Designing a nanobody against the PAH domain of SIN-3

How does a binder cover a surface that is acidic in one place and oily right beside it? Carboxylates are costly to take out of water without polar partners, while hydrophobic side chains need neighbors of matching shape. Our site presents both. It lies on a PAH domain of the paired amphipathic helix protein SIN-3 from Caenorhabditis elegans.

Here is the target: GPPRVDEALAYLRVIKSTFSSDVPVYHRFLEIMKDFRAQRIETPDVIEQVAELLYDSPELVLGFNTFLPTG

And here is the starting nanobody: EVQVVESGGGLVQPGGSLRLSCAASGFSFSDRIFSVGWYRQAPGNQHERVAIIYSSGRTLYPDSVKGRFTISRDNAKNTGYLQMNSLKSEDTAVYYCATLRLGESGRLRLYWGQGTQVTVSS

Structure prediction before any mutation:
């Protein structure tokens, strides 16, 4: 697929594997993404929620860039 | 250019207190700091996060400083603070502030200061 789609899928695989033994965190991440896709929350709010959820992993927080608009 | 400037470091006796400040600047408009974290590094050691505060106001601390350090932020001034009480010799380190925010390209970035020395004499 397109490079951006492949990058997003790779990130999601890392999220799933990282939190495979911490199911509440993984499920919360999916809920946040669902709300973002449904436009129930906006970009600044999704960033805040992801940053707080993944606080122990700056690489994963910065990796969320793959889902943010370019420009 | 985005800048992060720490201040408030110095020499204190054991049991003393210091208050560190972290000012983020360089963007005029639409700046939003999603988190402010304080890290420290003593010679021969890796960085240790000693406090983090989110835009929600939630704070987290490792056990090594819990109850002694308090992080806060003034969102209107894009400034974070670390109140350090009951300081011990093992708190001696260079303290760094890191801020999570959107850069000019709309990308999340982590901006670090150059550090401020805290020395607790014993």
């Amino acid at each position: 697929g397109p490079p951006r789609v492949d990058e997003a899928l790779a990130y999601l695989r890392v999220i799933k594997s990282t939190f495979s033994s911490d199911v509440p965190v993984y499920h919360r991440f999916l809920e946040i993404m669902k709300d973002f896709r449904a436009q129930r929350i906006e970009t600044p709010d999704v960033i805040e929620q992801v940053a707080e959820l993944l606080y122990d992993s700056p690489e994963l927080v910065l990796g969320f860039n793959t889902f943010l608009p370019t420009g | 250019e985005v800048q992060v400037v720490e201040s408030g470091g110095g020499l204190v006796q054991p049991g003393g207190s210091l208050r560190l400040s972290c000012a983020a600047s360089g963007f005029s408009f639409s700046d939003r700091i999603f988190s402010v974290g304080w890290y420290r590094q003593a010679p021969g050691n890796q960085h240790e996060r000693v406090a983090i505060i989110y835009s929600s106001g939630r704070t987290l601390y490792p056990d090594s400083v819990k109850g002694r350090f308090t992080i806060s932020r003034d969102n209107a001034k894009n400034t974070g603070y670390l109140q350090m009480n009951s300081l011990k010799s093992e708190d001696t380190a260079v303290y760094y502030c890191a801020t999570l925010r959107l850069g000019e390209s709309g990308r999340l970035r982590l901006y670090w200061g150059q550090g401020t020395q805290v020395t607790v004499s014993s």

All the structures and binding effects that follow are computed, and none is measured. Numbering runs sequentially along each chain, without an antibody scheme, and CDR1, CDR2 and CDR3 are the nanobody's variable loops. In each round, a script changes the binder, and we compare the result with the baseline, the best design so far. Only a predicted improvement replaces the baseline.

1. We begin in CDR1 with phenylalanine 34 to tyrosine, which is predicted to strengthen binding. Both rings lie against the target's Pro44, Ile47 and Glu48. The added hydroxyl may suit this partly polar spot, but the contacts themselves do not explain the gain. Tyr34 enters the baseline.

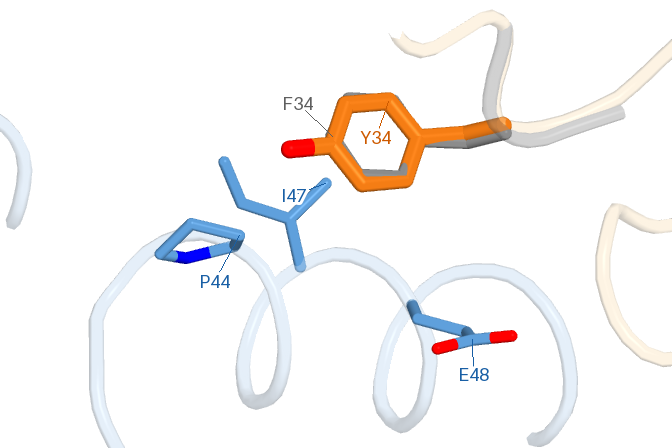
Phenylalanine 34 to tyrosine, with the old side chain gray, the new one orange, and target Pro44, Ile47 and Glu48 blue. Dashes in these pictures mark polar contacts in a single prediction; the description keeps to bonds found in a majority of the models.

2. Arginine 109 to aspartate, in CDR3, is expected to hurt. Either side chain only grazes target Leu62, but elsewhere binder Arg32 loses its salt bridges to target Asp45 and Glu48. Turning a positive charge negative plausibly costs something against an acidic site, even from a distance. We keep Arg109.

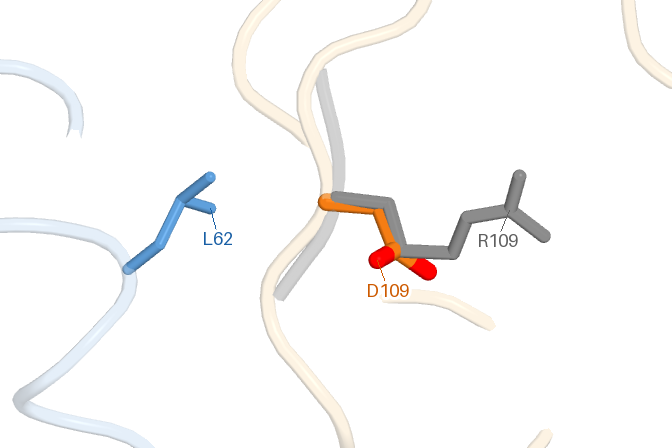
Arginine 109 to aspartate, beside target Leu62.

3. With leucine 110 to tyrosine, also in CDR3, predicted affinity increases. The leucine hardly reaches target Leu62, whereas the tyrosine rests against both Leu62 and Pro58. The larger side chain seems to cover hydrophobic surface that the leucine leaves open. Tyr110 is carried forward.

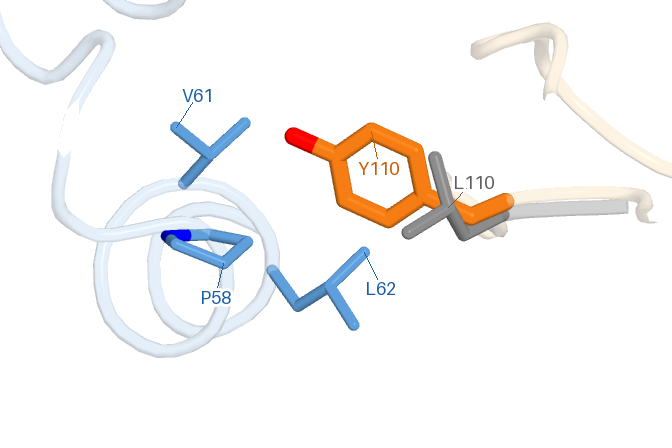
Leucine 110 to tyrosine, with target Pro58, Val61 and Leu62.

4. This round pairs leucine 102 to arginine with tyrosine 110 to leucine, both in CDR3, and is computed to be unfavorable. Arg102 preserves the contact with target Ile47 and adds a hydrogen bond to the backbone of Pro69. Leu110, however, gives up the packing on target Pro58 and Leu62. Round 3 makes that reversal a likely contributor, leaving the arginine's own effect unknown. Neither change stays.

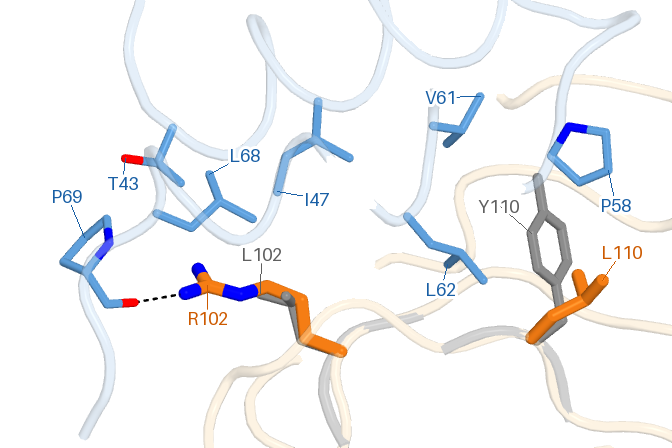
Leucine 102 to arginine and tyrosine 110 to leucine, with target residues including Ile47, Pro58, Leu62 and Pro69.

5. Serine 55 to arginine in CDR2, together with glycine 103 to threonine in CDR3, leaves predicted affinity about the same. The serine hydrogen-bonds to target Glu48, while the arginine merely brushes Glu48 and Pro44. A positive charge near an acid, then, does not guarantee a salt bridge. Binder Ser56 picks up a hydrogen bond to Glu48, perhaps compensating, and position 103 makes no lasting contact either way. The baseline stands.

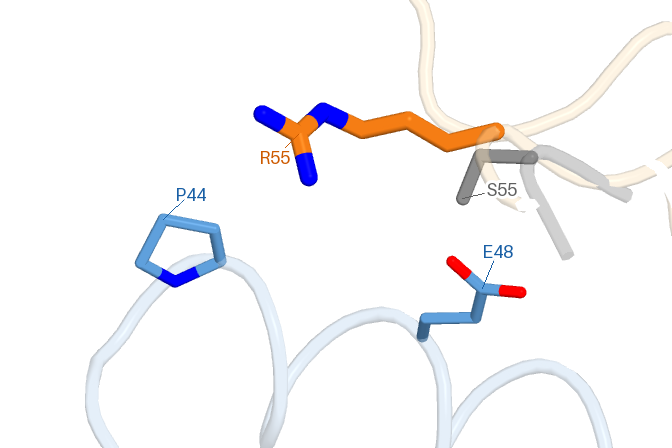
Serine 55 to arginine, near target Pro44 and Glu48.

6. Arginine 32 to asparagine in CDR1 and leucine 108 to asparagine in CDR3 are together predicted to weaken binding greatly. In the baseline, Arg32 touches target Pro44 and pairs with Asp45, while Leu108 nestles against target Ile47 and Leu68 and uses its backbone to hydrogen-bond to Asn65. The variant cannot be placed reliably, so its contacts are unknown. A polar amide should suit that hydrophobic patch poorly, but we cannot separate the changes, and both are dropped.

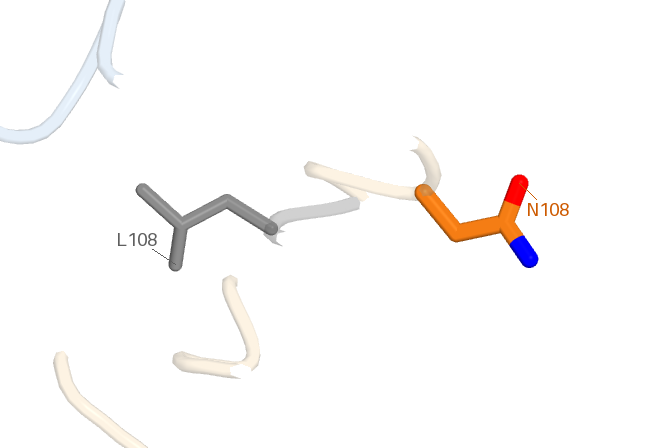
Leucine 108 to asparagine, with the old binder laid onto the new pose and no target residue near enough to draw.

7. Tyrosine 34 to phenylalanine, reversing our first change, is computed to be roughly neutral. The CDR1 ring still meets target Pro44, Ile47 and Glu48. The hydroxyl's earlier advantage may therefore depend on the rest of the binder, which now includes Tyr110. We retain Tyr34.

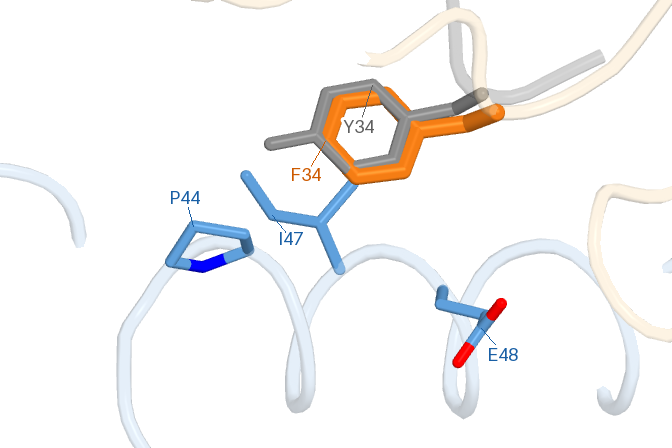
Tyrosine 34 to phenylalanine, with target Pro44, Ile47 and Glu48.

8. In CDR2, arginine 58 to lysine is expected to make little difference. The arginine leans on target Glu52, and the lysine only skims it. Since both are positive, charge may matter more here than close packing, though no uncharged variant tests that idea. Arg58 remains.

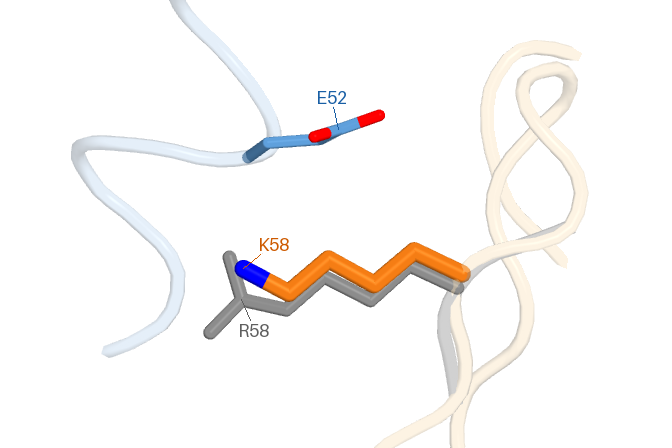
Arginine 58 to lysine, beside target Glu52.

9. With tyrosine 34 to methionine in CDR1, predicted affinity decreases sharply. Methionine still reaches target Ile47 and Glu48 but loses Pro44, and nearby binder Arg32 lets go of target Pro44 and Asp45. Given that tyrosine and phenylalanine both serve here, the likely requirement is a broad, rigid ring, which a flexible chain cannot imitate. Tyr34 stays.

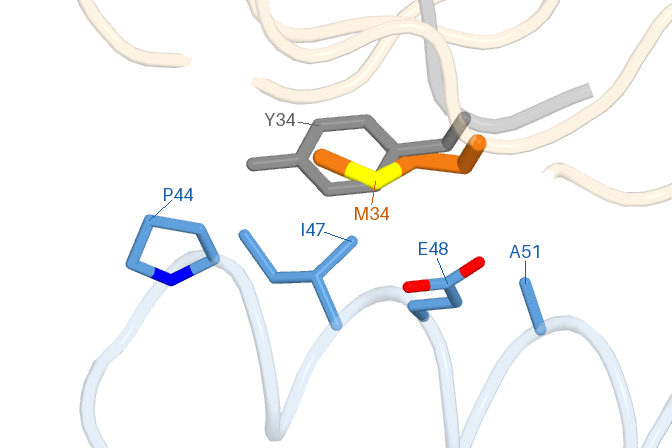
Tyrosine 34 to methionine, with target Pro44, Ile47, Glu48 and Ala51.

10. Tyrosine 54 to phenylalanine and leucine 60 to aspartate, both in CDR2, are together expected to help. The ring at 54 keeps target Glu52 and trades Ala51 for Tyr55. Asp60 lies against that same target tyrosine, as the leucine does, and adds a hydrogen bond to it. Binder Ile52 and framework Arg49 also close in. A better fit around target Tyr55 may explain the gain, though neither change can claim it alone. Both join the baseline.

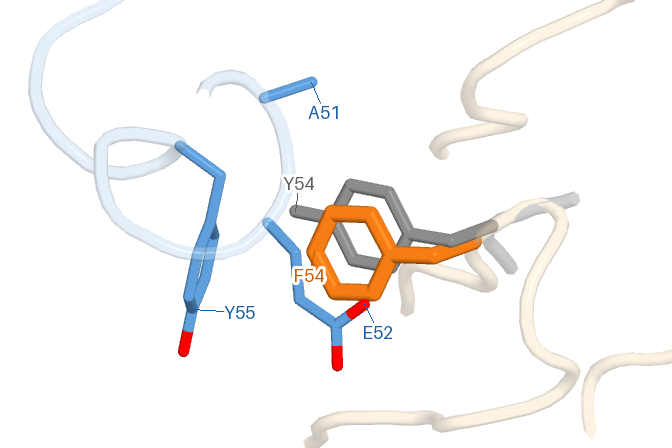
Tyrosine 54 to phenylalanine, with target Ala51, Glu52 and Tyr55.

11. Arginine 32 to valine, in CDR1, has no clear effect on predicted binding. The salt bridge to target Asp45 disappears, and valine finds no steady partner. That bridge seems dispensable, perhaps because water competes well for both charges. This also points toward position 108 as the trouble in round 6, although the substitution and baseline differ. We keep Arg32.

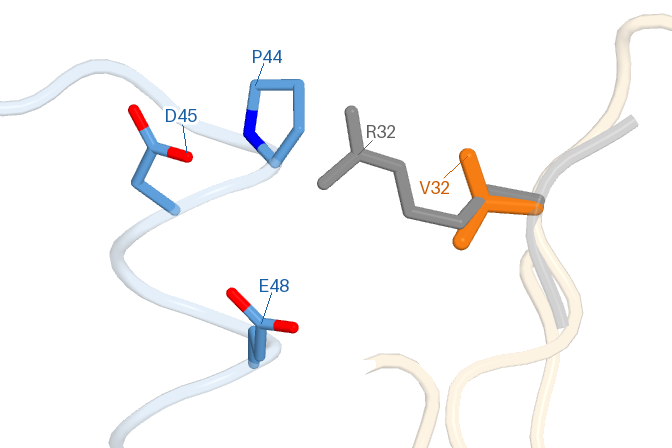
Arginine 32 to valine, with target Pro44, Asp45 and Glu48.

12. For phenylalanine 54 to methionine in CDR2, predicted affinity holds about level. Methionine maintains the ring's contacts with target Glu52 and Tyr55 and also reaches Ala51. Unlike position 34, this one appears content with flexible hydrophobic bulk. Phe54 remains in the baseline.

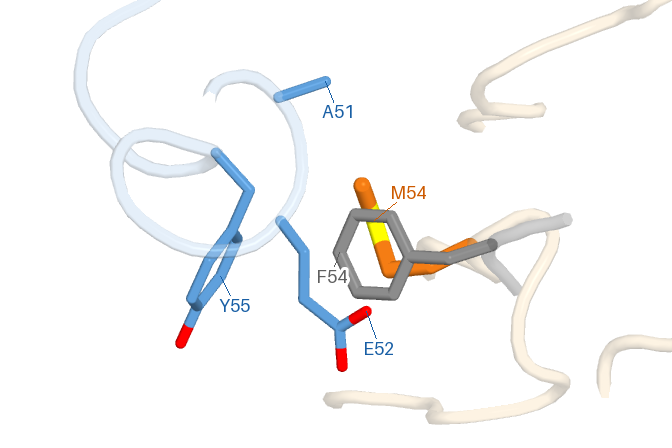
Phenylalanine 54 to methionine, with target Ala51, Glu52 and Tyr55.

13. Leucine 100 to isoleucine, in CDR3, is computed to be unfavorable. Leucine sits against target Val61, but isoleucine scarcely touches it, and new contacts from binder Arg32 do not make up the difference. These side chains are isomers, so shape is the probable cause: branching closer to the backbone puts less bulk at the tip. Leu100 stays.

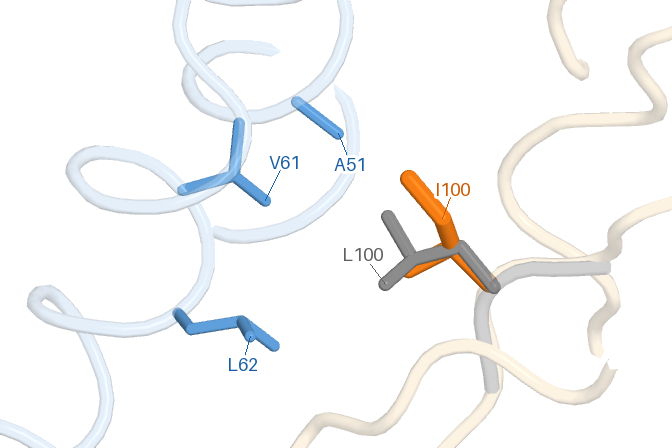
Leucine 100 to isoleucine, with target Ala51, Val61 and Leu62.

14. Combining phenylalanine 54 to leucine with serine 55 to asparagine in CDR2 is expected neither to help nor to hurt. Leucine covers target Glu52 and Tyr55, as the ring does, and asparagine preserves the hydrogen bond to target Glu48. Each seems able to fill its predecessor's role, even as binder Arg58 loses its salt bridge to Glu52. Neither is adopted.

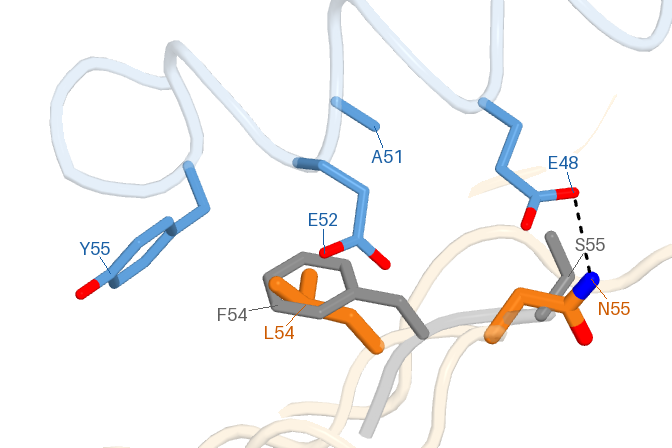
Phenylalanine 54 to leucine and serine 55 to asparagine, with target Glu48, Ala51, Glu52 and Tyr55.

15. Leucine 102 to phenylalanine, in CDR3, leaves predicted binding essentially unchanged. The ring keeps the contact with target Ile47 and extends to Leu68, but binder Arg107 loses its hydrogen bonds to the target backbone at Asn65 and Pro69. The gain and the loss may cancel. We continue with Leu102.

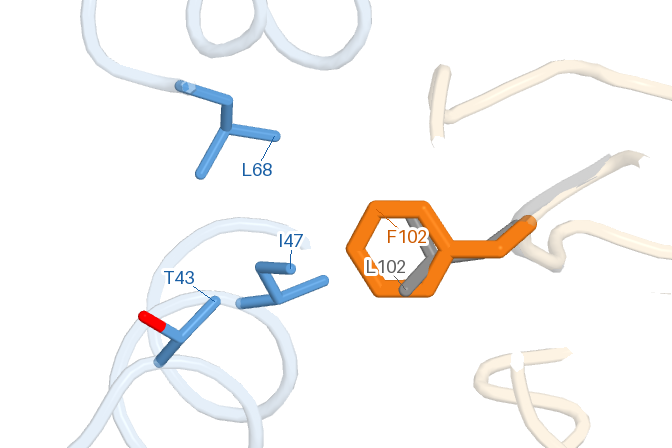
Leucine 102 to phenylalanine, with target Thr43, Ile47 and Leu68.

16. Arginine 107 to histidine, in CDR3, is computed to be about neutral. Arginine hydrogen-bonds to the target backbone at Asn65 and Pro69, but sits near the target's positive Arg4. Histidine avoids that pairing of like charges, bonds to the backbone of target Leu68, and rests on Asn65 and Thr70. These look like comparable ways to engage the same stretch. Arg107 is retained.

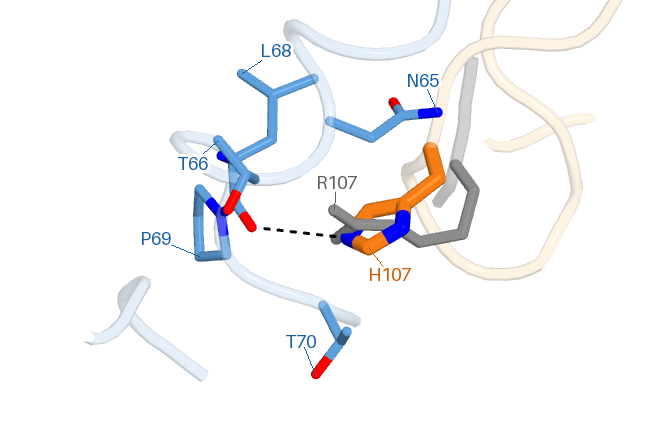
Arginine 107 to histidine, with target Asn65, Thr66, Leu68, Pro69 and Thr70.

17. Serine 56 to aspartate in CDR2, along with arginine 109 to phenylalanine in CDR3, is predicted to weaken binding. Where serine hydrogen-bonds to target Glu52, aspartate puts a negative charge beside both Glu48 and Glu52. Position 109 still only grazes target Leu62. Local repulsion is a natural explanation, but losing the charge of Arg109 may also matter, as round 2 suggests. We discard both changes.

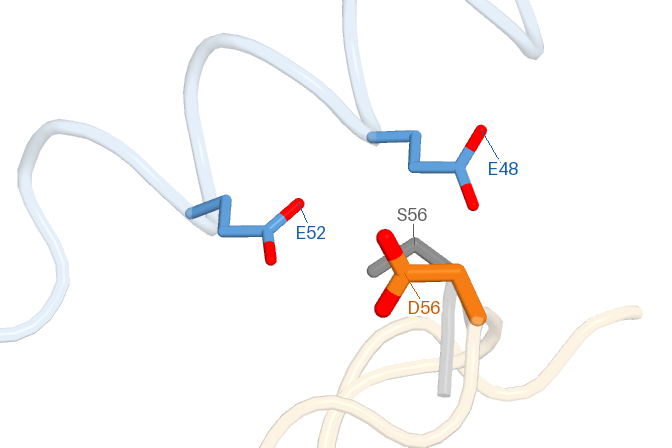
Serine 56 to aspartate, near target Glu48 and Glu52.

18. With aspartate 60 to tryptophan in CDR2 and leucine 100 to phenylalanine in CDR3, predicted affinity decreases steeply. In the baseline, Asp60 hydrogen-bonds to target Tyr55 and Leu100 fits against target Val61. No trustworthy arrangement emerges for the variant. The bulky rings may overcrowd the interface, but we cannot tell whether one or both are responsible. The baseline holds.

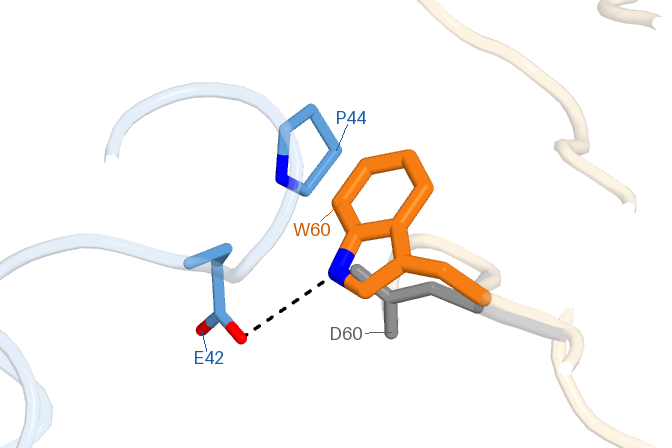
Aspartate 60 to tryptophan, with the old binder laid onto the new pose and target Glu42 and Pro44 drawn.

That brings us to the best design overall: EVQVVESGGGLVQPGGSLRLSCAASGFSFSDRIYSVGWYRQAPGNQHERVAIIFSSGRTDYPDSVKGRFTISRDNAKNTGYLQMNSLKSEDTAVYYCATLRLGESGRLRYYWGQGTQVTVSS

It carries phenylalanine 34 to tyrosine, tyrosine 54 to phenylalanine, leucine 60 to aspartate and leucine 110 to tyrosine. It is predicted to bind far better than the starting nanobody, and its interface is modelled with confidence.

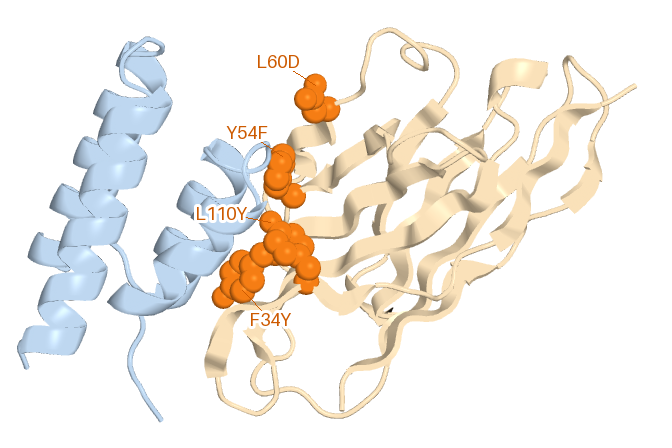
The whole final complex, with the target pale blue, the binder pale orange, and side chains that differ from the start as orange spheres.

So what does this target want from a binder? On its hydrophobic surface, the predictions favor well-matched shapes: an aromatic ring at binder position 34 over target Pro44 and Ile47, leucine at 100 against target Val61, and tyrosine at 110 across target Pro58 and Leu62. Leucine at 108 probably belongs here too, though it is never changed alone. Around target Tyr55, they favor aspartate at binder position 60 together with a hydrophobic residue at 54, where phenylalanine, methionine and leucine all appear acceptable.

Facing target Glu48 and Glu52, the predictions favor keeping a neutral hydrogen-bonding side chain such as serine at binder position 56. Keeping arginine at 109 also looks prudent, while positions 32, 55, 58, 102 and 107 allow some latitude. They argue against methionine at 34 and isoleucine at 100 and, less certainly because the changes come in pairs, against an acid at 56, a polar residue at 108, and large rings at both 60 and 100.